Editing a nanobody against holo-[acyl-carrier-protein] synthase

The starting design was a 126-residue nanobody modelled against bacterial holo-[acyl-carrier-protein] synthase.

Target sequence: MIEGIGIDIVEVERFKGAIERRGEGFLKRLFTDREILYARGKRRPEVHLAARFAAKVCVIKAFGSPLRFREVEILNEASGRPVVFAKALDKDFRISISITHDGGLAVAEALIERL

Starting nanobody: EVQLVESGGGLVQAGDSLRLSCTASGRTSDIWSTAWFRQAPGKEREFVSVIDWITGRTDYADSVRGRFSISADSAKNTVYLQMNSLKPEDTAVYYCAVALDYPGGRVGRPELYDHWGQGTQVTVSS

Predicted complex (target, then binder):
């Protein structure tokens, strides 16, 4: 049964500017250490962080109940496919996400199914 | 630990414009979004507009969409509400409020906002 769906679009350069103005402490409120490490290993970390931000927004919107950004972790399988970890949801729900970025935009969607 | 001061209210005629300001002080780096709400005599507090400091996205109540514009100056920790084509039904006390966490898709709910200003009166005469 579908619990919810979420979609989100983030302008990468605007997102980068907002994070830079707020500093490292705020970045760590949004992202886990693993997510930050992953993004910083990439050529354009801001794209990967913006995409994860969009994906987290999608999950939170699709669930419809309060979740903190750090309680939703977006990692990658060896194939490069993004996967979601959210302890609060892991027993009762399946979370599927898709992410793309192009033209200075990051776009994500999430589907949450009740098991 | 976050304080909000509204200013710019006053008495104007229908069709006039007015710009409200909301200046934040204290731990302002924690603010996720800033919203304007208003309350007319005998009515419940209603959502007017919001700006998300992270994404820059804005939203508006249907009753003000196209007439009101919200903007932000991060250097001054100030949010503005430009109110054009004012109507008598816009008469209210206007409050700014801040959310310290992502409010989800329900930005219009007052309970999602952690700190509130004291309000500024806007009166629009016919």
């Amino acid at each position: 049964m579908i619990e919810g769906i979420g979609i989100d679009i983030v302008e990468v350069e605007r997102f980068k500017g907002a994070i830079e103005r707020r500093g490292e402490g705020f970045l760590k409120r949004l992202f886990t250490d693993r997510e930050i490490l992953y993004a910083r290993g990439k050529r354009r970390p801001e794209v990967h962080l913006a995409a994860r931000f969009a994906a987290k927004v999608c999950v939170i919107k699709a669930f419809g109940s309060p979740l903190r950004f750090r309680e939703v972790e977006i990692l990658n399988e060896a194939s490069g496919r993004p996967v979601v970890f959210a302890k609060a949801l892991d027993k009762d729900f399946r979370i599927s996400i898709s992410i793309t970025h192009d033209g200075g935009l990051a776009v994500a969607e999430a589907l949450i199914e009740r098991l | 630990e976050v304080q909000l001061v509204e200013s710019g209210g006053g008495l104007v005629q229908a069709g006039d414009s007015l710009r409200l300001s909301c200046t934040a002080s204290g731990r302002t780096s924690d603010i996720w979004s800033t919203a304007w709400f208003r309350q007319a005599p005998g009515k419940e507090r209603e959502f007017v507009s919001v700006i998300d400091w992270i994404t820059g996205r804005t939203d508006y109540a249907d009753s003000v969409r196209g007439r009101f514009s919200i903007s932000a100056d991060s250097a001054k920790n100030t949010v503005y509400l430009q109110m054009n084509s004012l109507k008598p039904e816009d008469t209210a006390v206007y409050y700014c409020a801040v959310a310290l966490d992502y409010p989800g898709g329900r930005v219009g709910r007052p309970e999602l906002y952690d700190h509130w200003g004291q309000g500024t009166q806007v009166t629009v005469s016919s």

Residues are numbered sequentially along each chain, not by an antibody scheme. Every structure and outcome here came from computer prediction, with nothing measured at the bench.

The nanobody sat on a largely helical face of the target. In CDR1, the backbones of S29 and I31 hydrogen-bonded to target R22, while W32 lay against target F26, L30, F53 and F69. In CDR2, I54 nestled among target F15, R22, F26 and F53, and T55 rested on F53 with a backbone hydrogen bond to target R14. Binder R57 reached a target strand, forming a salt bridge with D8 and a hydrogen bond to the I9 backbone. In CDR3, the L100 backbone bonded to target R29, D101 paired with target R29 and R68, and Y102 covered target I60 and F69.

Each trial edited the template, meaning the best design so far, and was compared with it. All edits were to the binder.

Trial 1. S29G, T55D, L100W and Y102F came out far behind in the prediction. The nanobody could not be placed reliably, so its new contacts were unknown. T55D put a negative charge beside target F53 and near acidic D8, plausibly a poor match, but any of the four edits could have contributed.

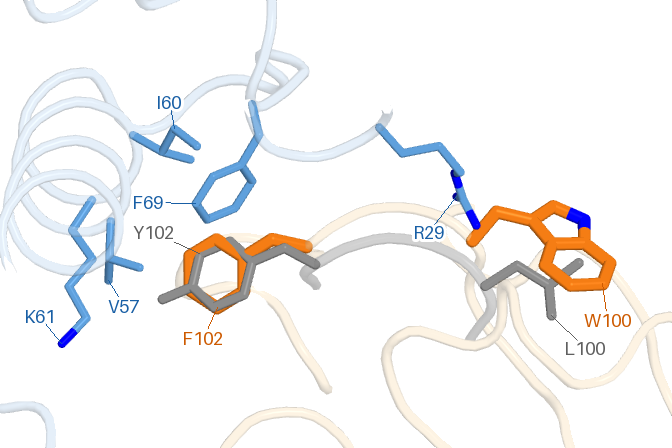
Y102F and L100W near target R29, V57, I60, K61 and F69, with old side chains gray, new ones orange and target residues blue. Here and below, any dashes link polar atoms that lie close in one sampled model; the discussion ignores those that don't recur across predictions.

Trial 2. With L100D and Y102W, the design fell far behind the template. No dependable binding mode emerged. One edit added a charge where the backbone had bonded to target R29, and the other enlarged the ring on target I60 and F69. Their effects could not be separated.

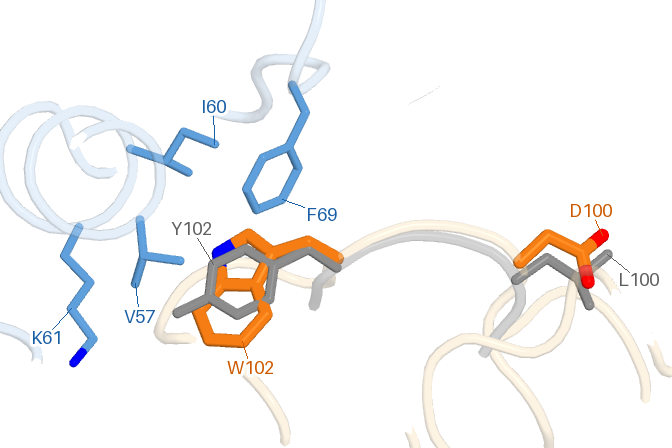
Y102W and L100D with target V57, I60, K61 and F69.

Trial 3. R57F with D101Y also finished far behind, with no trustworthy placement. Aromatic rings replaced the charges that had paired binder 57 with target D8 and binder 101 with target R29 and R68. Losing salt bridges on both sides of the interface may have been the cost.

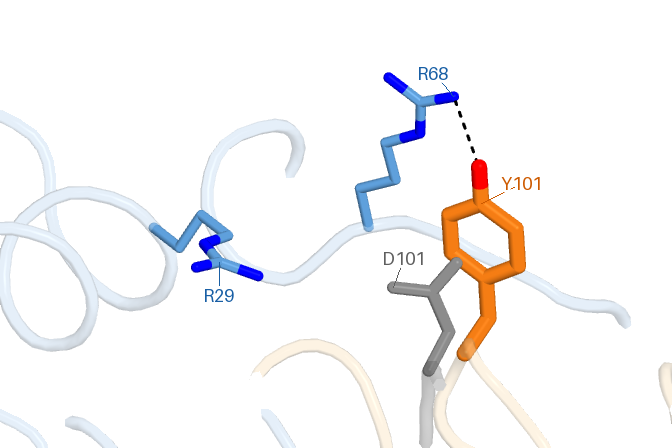
D101Y with target R29 and R68.

Trial 4. The prediction put W53F, R57K, D101V and Y102F far behind. The complex was too uncertain to read. Binder W53 had only grazed target A18, R21 and R22, and lysine kept the charge at 57. Valine could not reproduce the salt bridges of D101, making it one suspect among four.

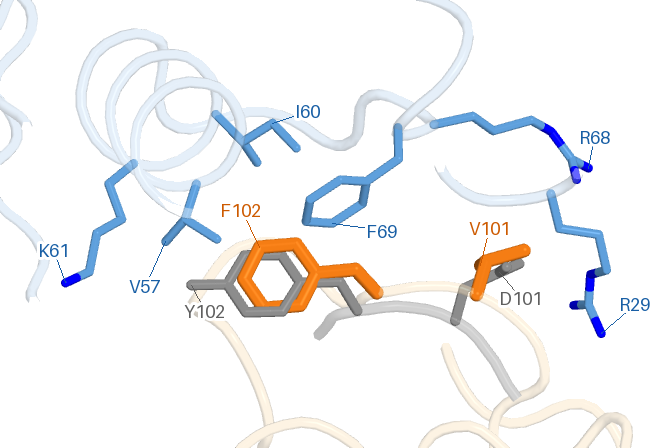
Y102F and D101V with target R29, V57, I60, K61, R68 and F69.

Trial 5. I54Y and D101Q came out far behind, again without a reliable complex. Tyrosine may have been too large for the space I54 filled among target F15, R22, F26 and F53, while glutamine removed the charge facing target R29 and R68.

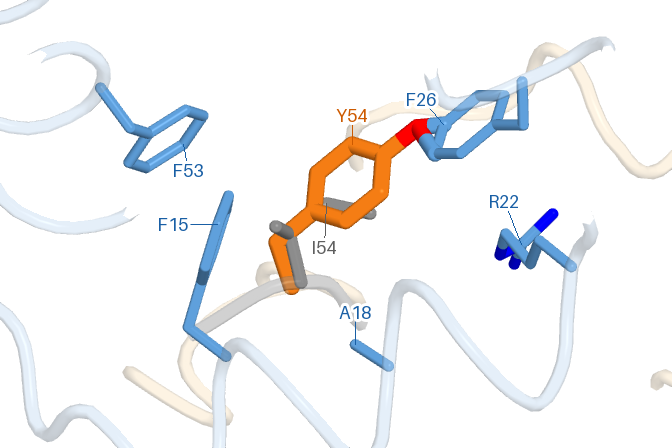
I54Y with target F15, A18, R22, F26 and F53.

Trial 6. D30N and Y102P left the design far behind and its position unresolved. Binder D30 had only brushed target R22 and R29. Proline seemed the likelier problem, since it constrains the backbone and removed the aromatic ring from target I60 and F69.

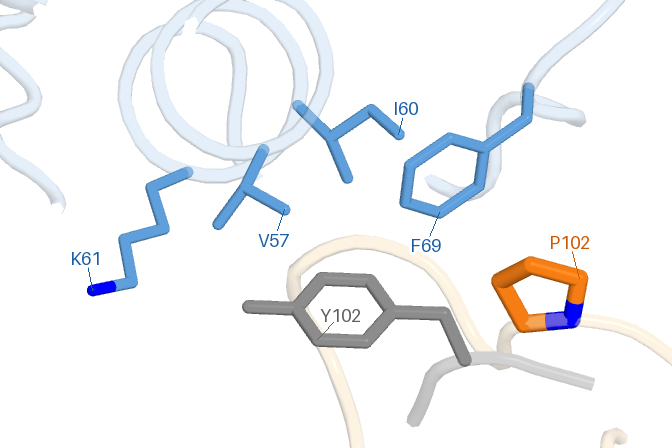
Y102P with target V57, I60, K61 and F69.

Trial 7. S29G, T55G, L100M and Y102Q trailed far behind in the prediction. No convincing placement was found. Two glycines may have loosened CDR1 and CDR2, and polar glutamine would be expected to suit the hydrophobic target I60 and F69 less well than tyrosine.

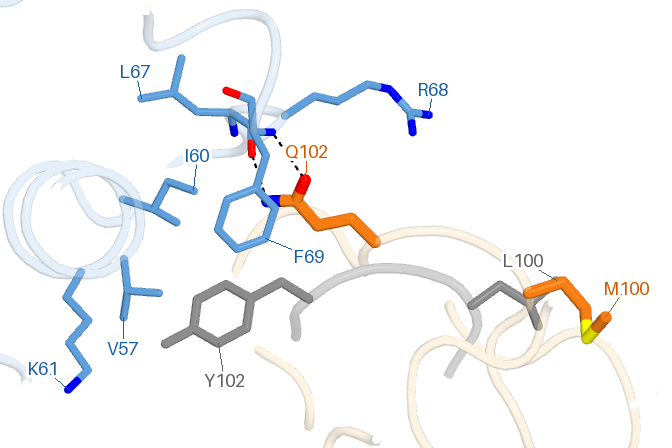
Y102Q and L100M with target V57, I60, K61, L67, R68 and F69.

Trial 8. S29T and R57K came out ahead in the prediction and were carried into the template. T29 kept the backbone hydrogen bond to target R22, and K57 kept both the salt bridge with target D8 and the bond to the I9 backbone. These unchanged contacts did not explain the gain. They did show that R57K, also present in trial 4, could be tolerated.

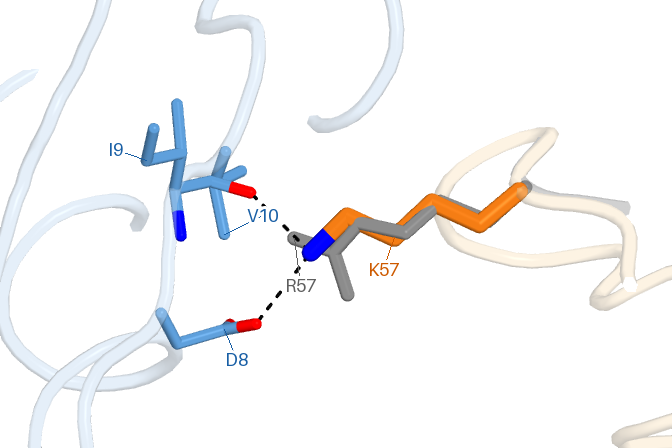
R57K with target D8, I9 and V10.

Trial 9. D30E, T55H, Y102W and P103G moved the design ahead, and all four joined the template. Where T55 had by now only rested on target F53, H55 lay against target D8, F53 and V57 and hydrogen-bonded to D8. Histidine offers both a flat ring and polar nitrogens, which plausibly suited this mixed surface. W102 kept the tyrosine's contacts with target V57, I60 and F69 and added K61, so tryptophan, also tried in trial 2, could fit here. Binder E30 only skimmed target R29, and position 103 still made no lasting contact. Elsewhere, binder W53 and I54 gained backbone hydrogen bonds to target R14, while K57 lost its salt bridge with D8. The credit belonged to the set as a whole.

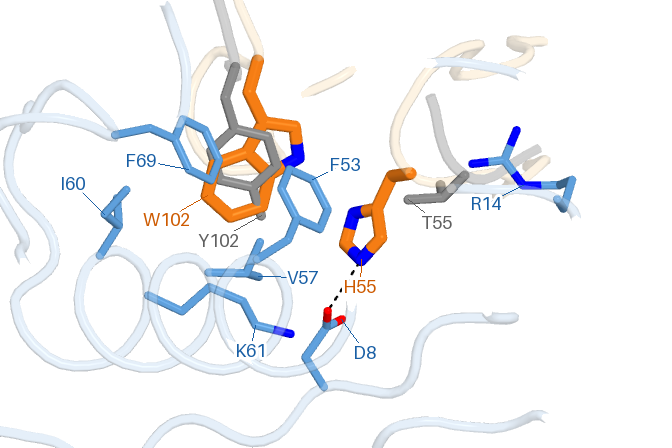
T55H and Y102W with target D8, R14, F53, V57, I60, K61 and F69.

Trial 10. T29D and W53A came out far behind the new template. D29 made a backbone hydrogen bond to target R22, where T29 had been packing. A53 only grazed target A18 and R22, and binder 53 and 54 both lost their backbone bonds to target R14, although the K57 salt bridge with D8 returned. The large tryptophan may have helped hold CDR2 in position.

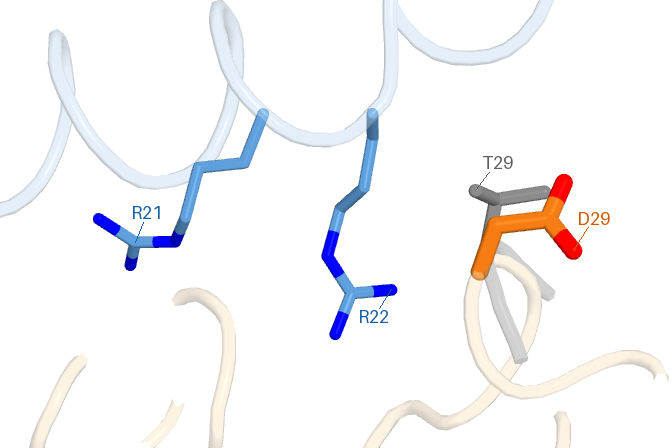
T29D with target R21 and R22.

Trial 11. T29S with E30G dropped far behind, leaving no credible complex. Serine lacked the methyl group of T29, which had leaned on target R22. E30 had hardly met target R29, so any harm from glycine may have come through a more flexible CDR1.

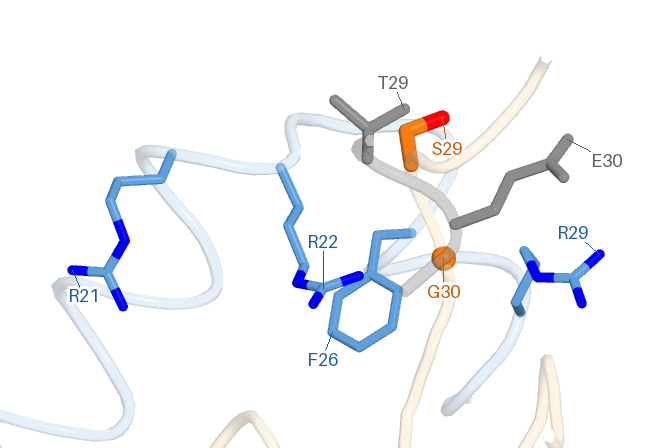
T29S and E30G with target R21, R22, F26 and R29.

Trial 12. T29S and H55T came out behind in the prediction. S29 traded packing on target R22 for a backbone hydrogen bond. T55 kept target F53 but gave up the histidine's contacts with D8 and V57. Binder 53 and 54 lost their bonds to target R14, I54 slipped off F53, and K57 regained its salt bridge with D8. This largely reversed the CDR2 changes of trial 9, suggesting that histidine supported that arrangement, though T29S was not ruled out.

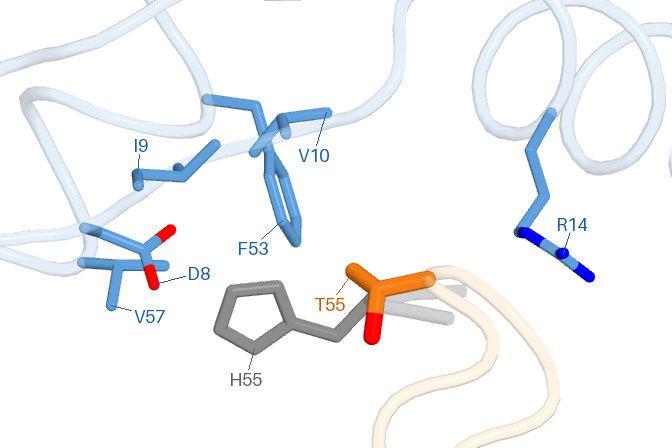
H55T with target D8, I9, V10, R14, F53 and V57.

Trial 13. G56A and R106S put the design far behind. A56 pressed on target R14, which glycine had scarcely reached, while position 106 had no stable contact before or after. The backbone bonds from binder 53 and 54 to R14 disappeared, as did the packing of T29 on target R22. Even a methyl group at 56 may have crowded R14 or reshaped the loop.

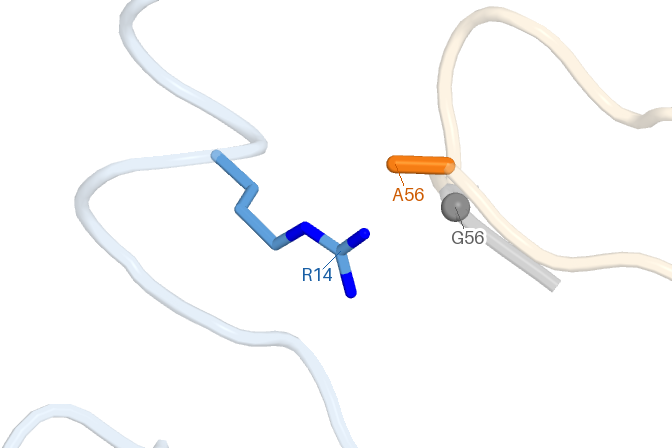
G56A with target R14.

Trial 14. I54V, K57L, L100M and R106V ended far behind, with no reliable placement. Valine shortened a side chain that had lain against target R22, F26 and F53, and leucine could not supply the lysine's hydrogen bond to the target I9 backbone. The two CDR3 edits may also have mattered.

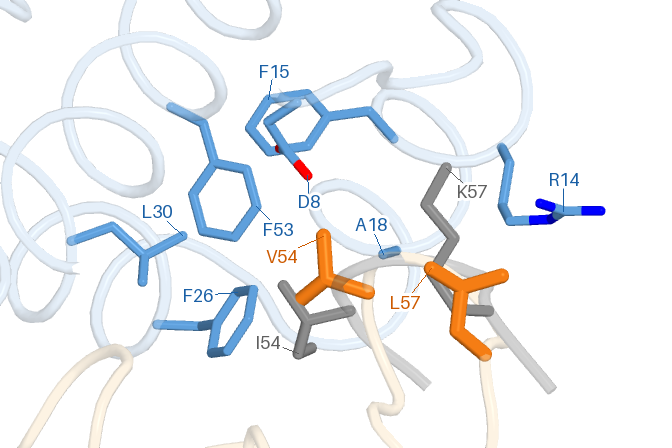
I54V and K57L with target D8, R14, F15, A18, F26, L30 and F53.

Trial 15. L100S and D114S came out ahead in the prediction, and both entered the template. S100 kept the hydrogen bond to target R29, which used the backbone and so did not require leucine. Position 114 made no persistent contact in either form. The contacts left this gain unexplained.

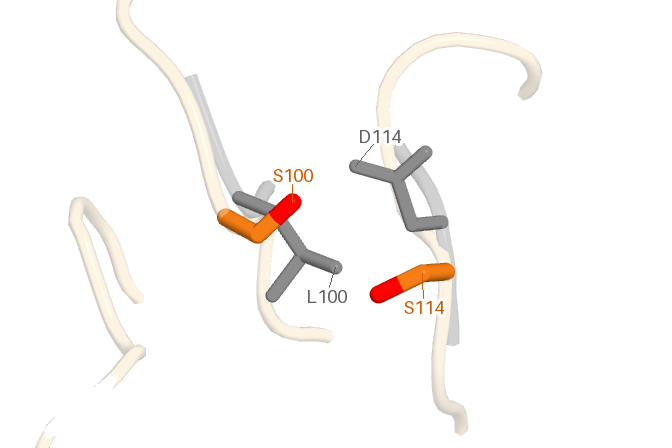
L100S and D114S, with no target residue close enough to be drawn.

Trial 16. The prediction placed G56L and D101N far behind. L56 pressed on target R14, as alanine had. D101 by now only brushed target R29 and R68, and N101 brushed R68 alone. Binder T29 lost its packing on target R22, and H55 lost its packing on D8. A restored K57 salt bridge with D8 and a new hydrogen bond from binder R106 to the target G64 backbone did not compensate. Crowding at 56 was again a possible cause.

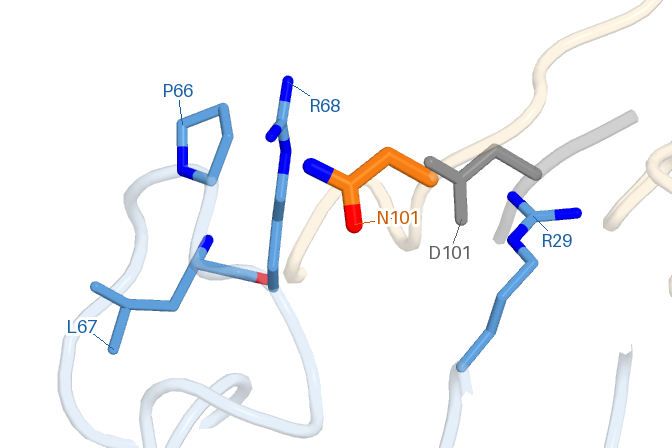
D101N with target R29, P66, L67 and R68.

Trial 17. W53M, I54L, G56K and D101E came out far behind, and the complex could not be modelled with confidence. Binder 53 and 54 had both bonded to target R14, and G56K added bulk and positive charge beside that arginine. Leucine changed the branching at 54, and glutamate lengthened the acid at 101. No single cause could be picked out.

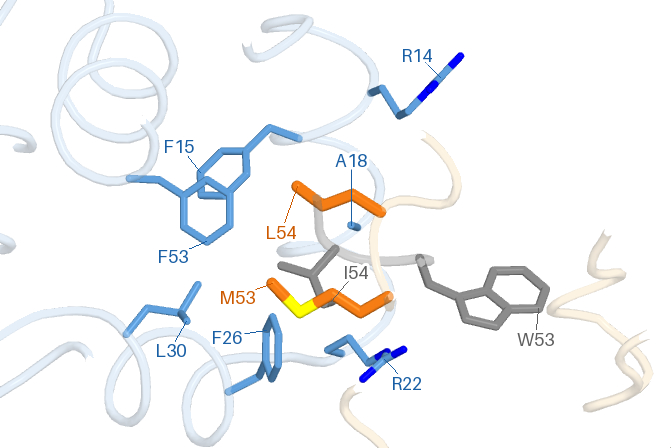
I54L and W53M with target R14, F15, A18, R22, F26, L30 and F53.

The best design was that of trial 15, carrying S29T, D30E, T55H, R57K, L100S, Y102W, P103G and D114S. It came out far ahead of the start in the prediction, with a confidently modelled interface.

Final nanobody: EVQLVESGGGLVQAGDSLRLSCTASGRTTEIWSTAWFRQAPGKEREFVSVIDWIHGKTDYADSVRGRFSISADSAKNTVYLQMNSLKPEDTAVYYCAVASDWGGGRVGRPELYSHWGQGTQVTVSS

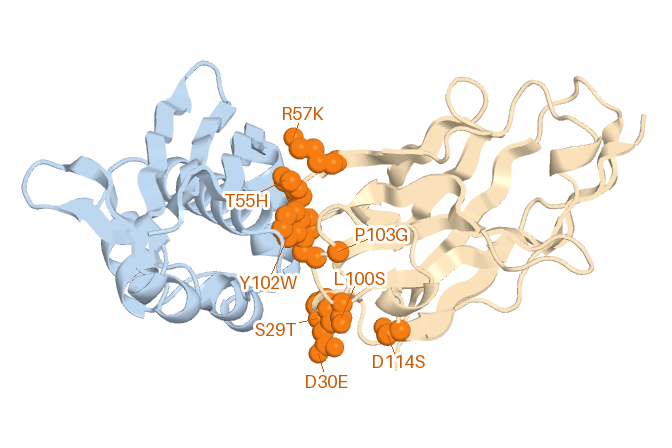
The final complex, with the target pale blue, the binder pale orange and side chains that differ from the start as orange spheres.

The predictions favored a hydrophobic centre: binder W32 against target F26, L30, F53 and F69, I54 against target F15, R22, F26 and F53, and a large aromatic at 102 over target V57, I60, K61 and F69. At the strand, they favored histidine at 55 to meet target D8 and F53, and a hydrogen-bond donor such as lysine at 57 for the I9 backbone. The target's arginines were held mostly by binder backbone: R14 by positions 53 to 55, R22 by 31, and R29 by 100, where a small serine sufficed. Threonine at 29 added packing on R22.

The predictions argued against any side chain at 56, against replacing W53, I54 or D101, and against losing the ring at 102. They also gave no reason to chase the salt bridge from 57 to target D8, which returned in several designs that fell behind. Because every trial combined edits, these preferences remain inferences about the modelled complex.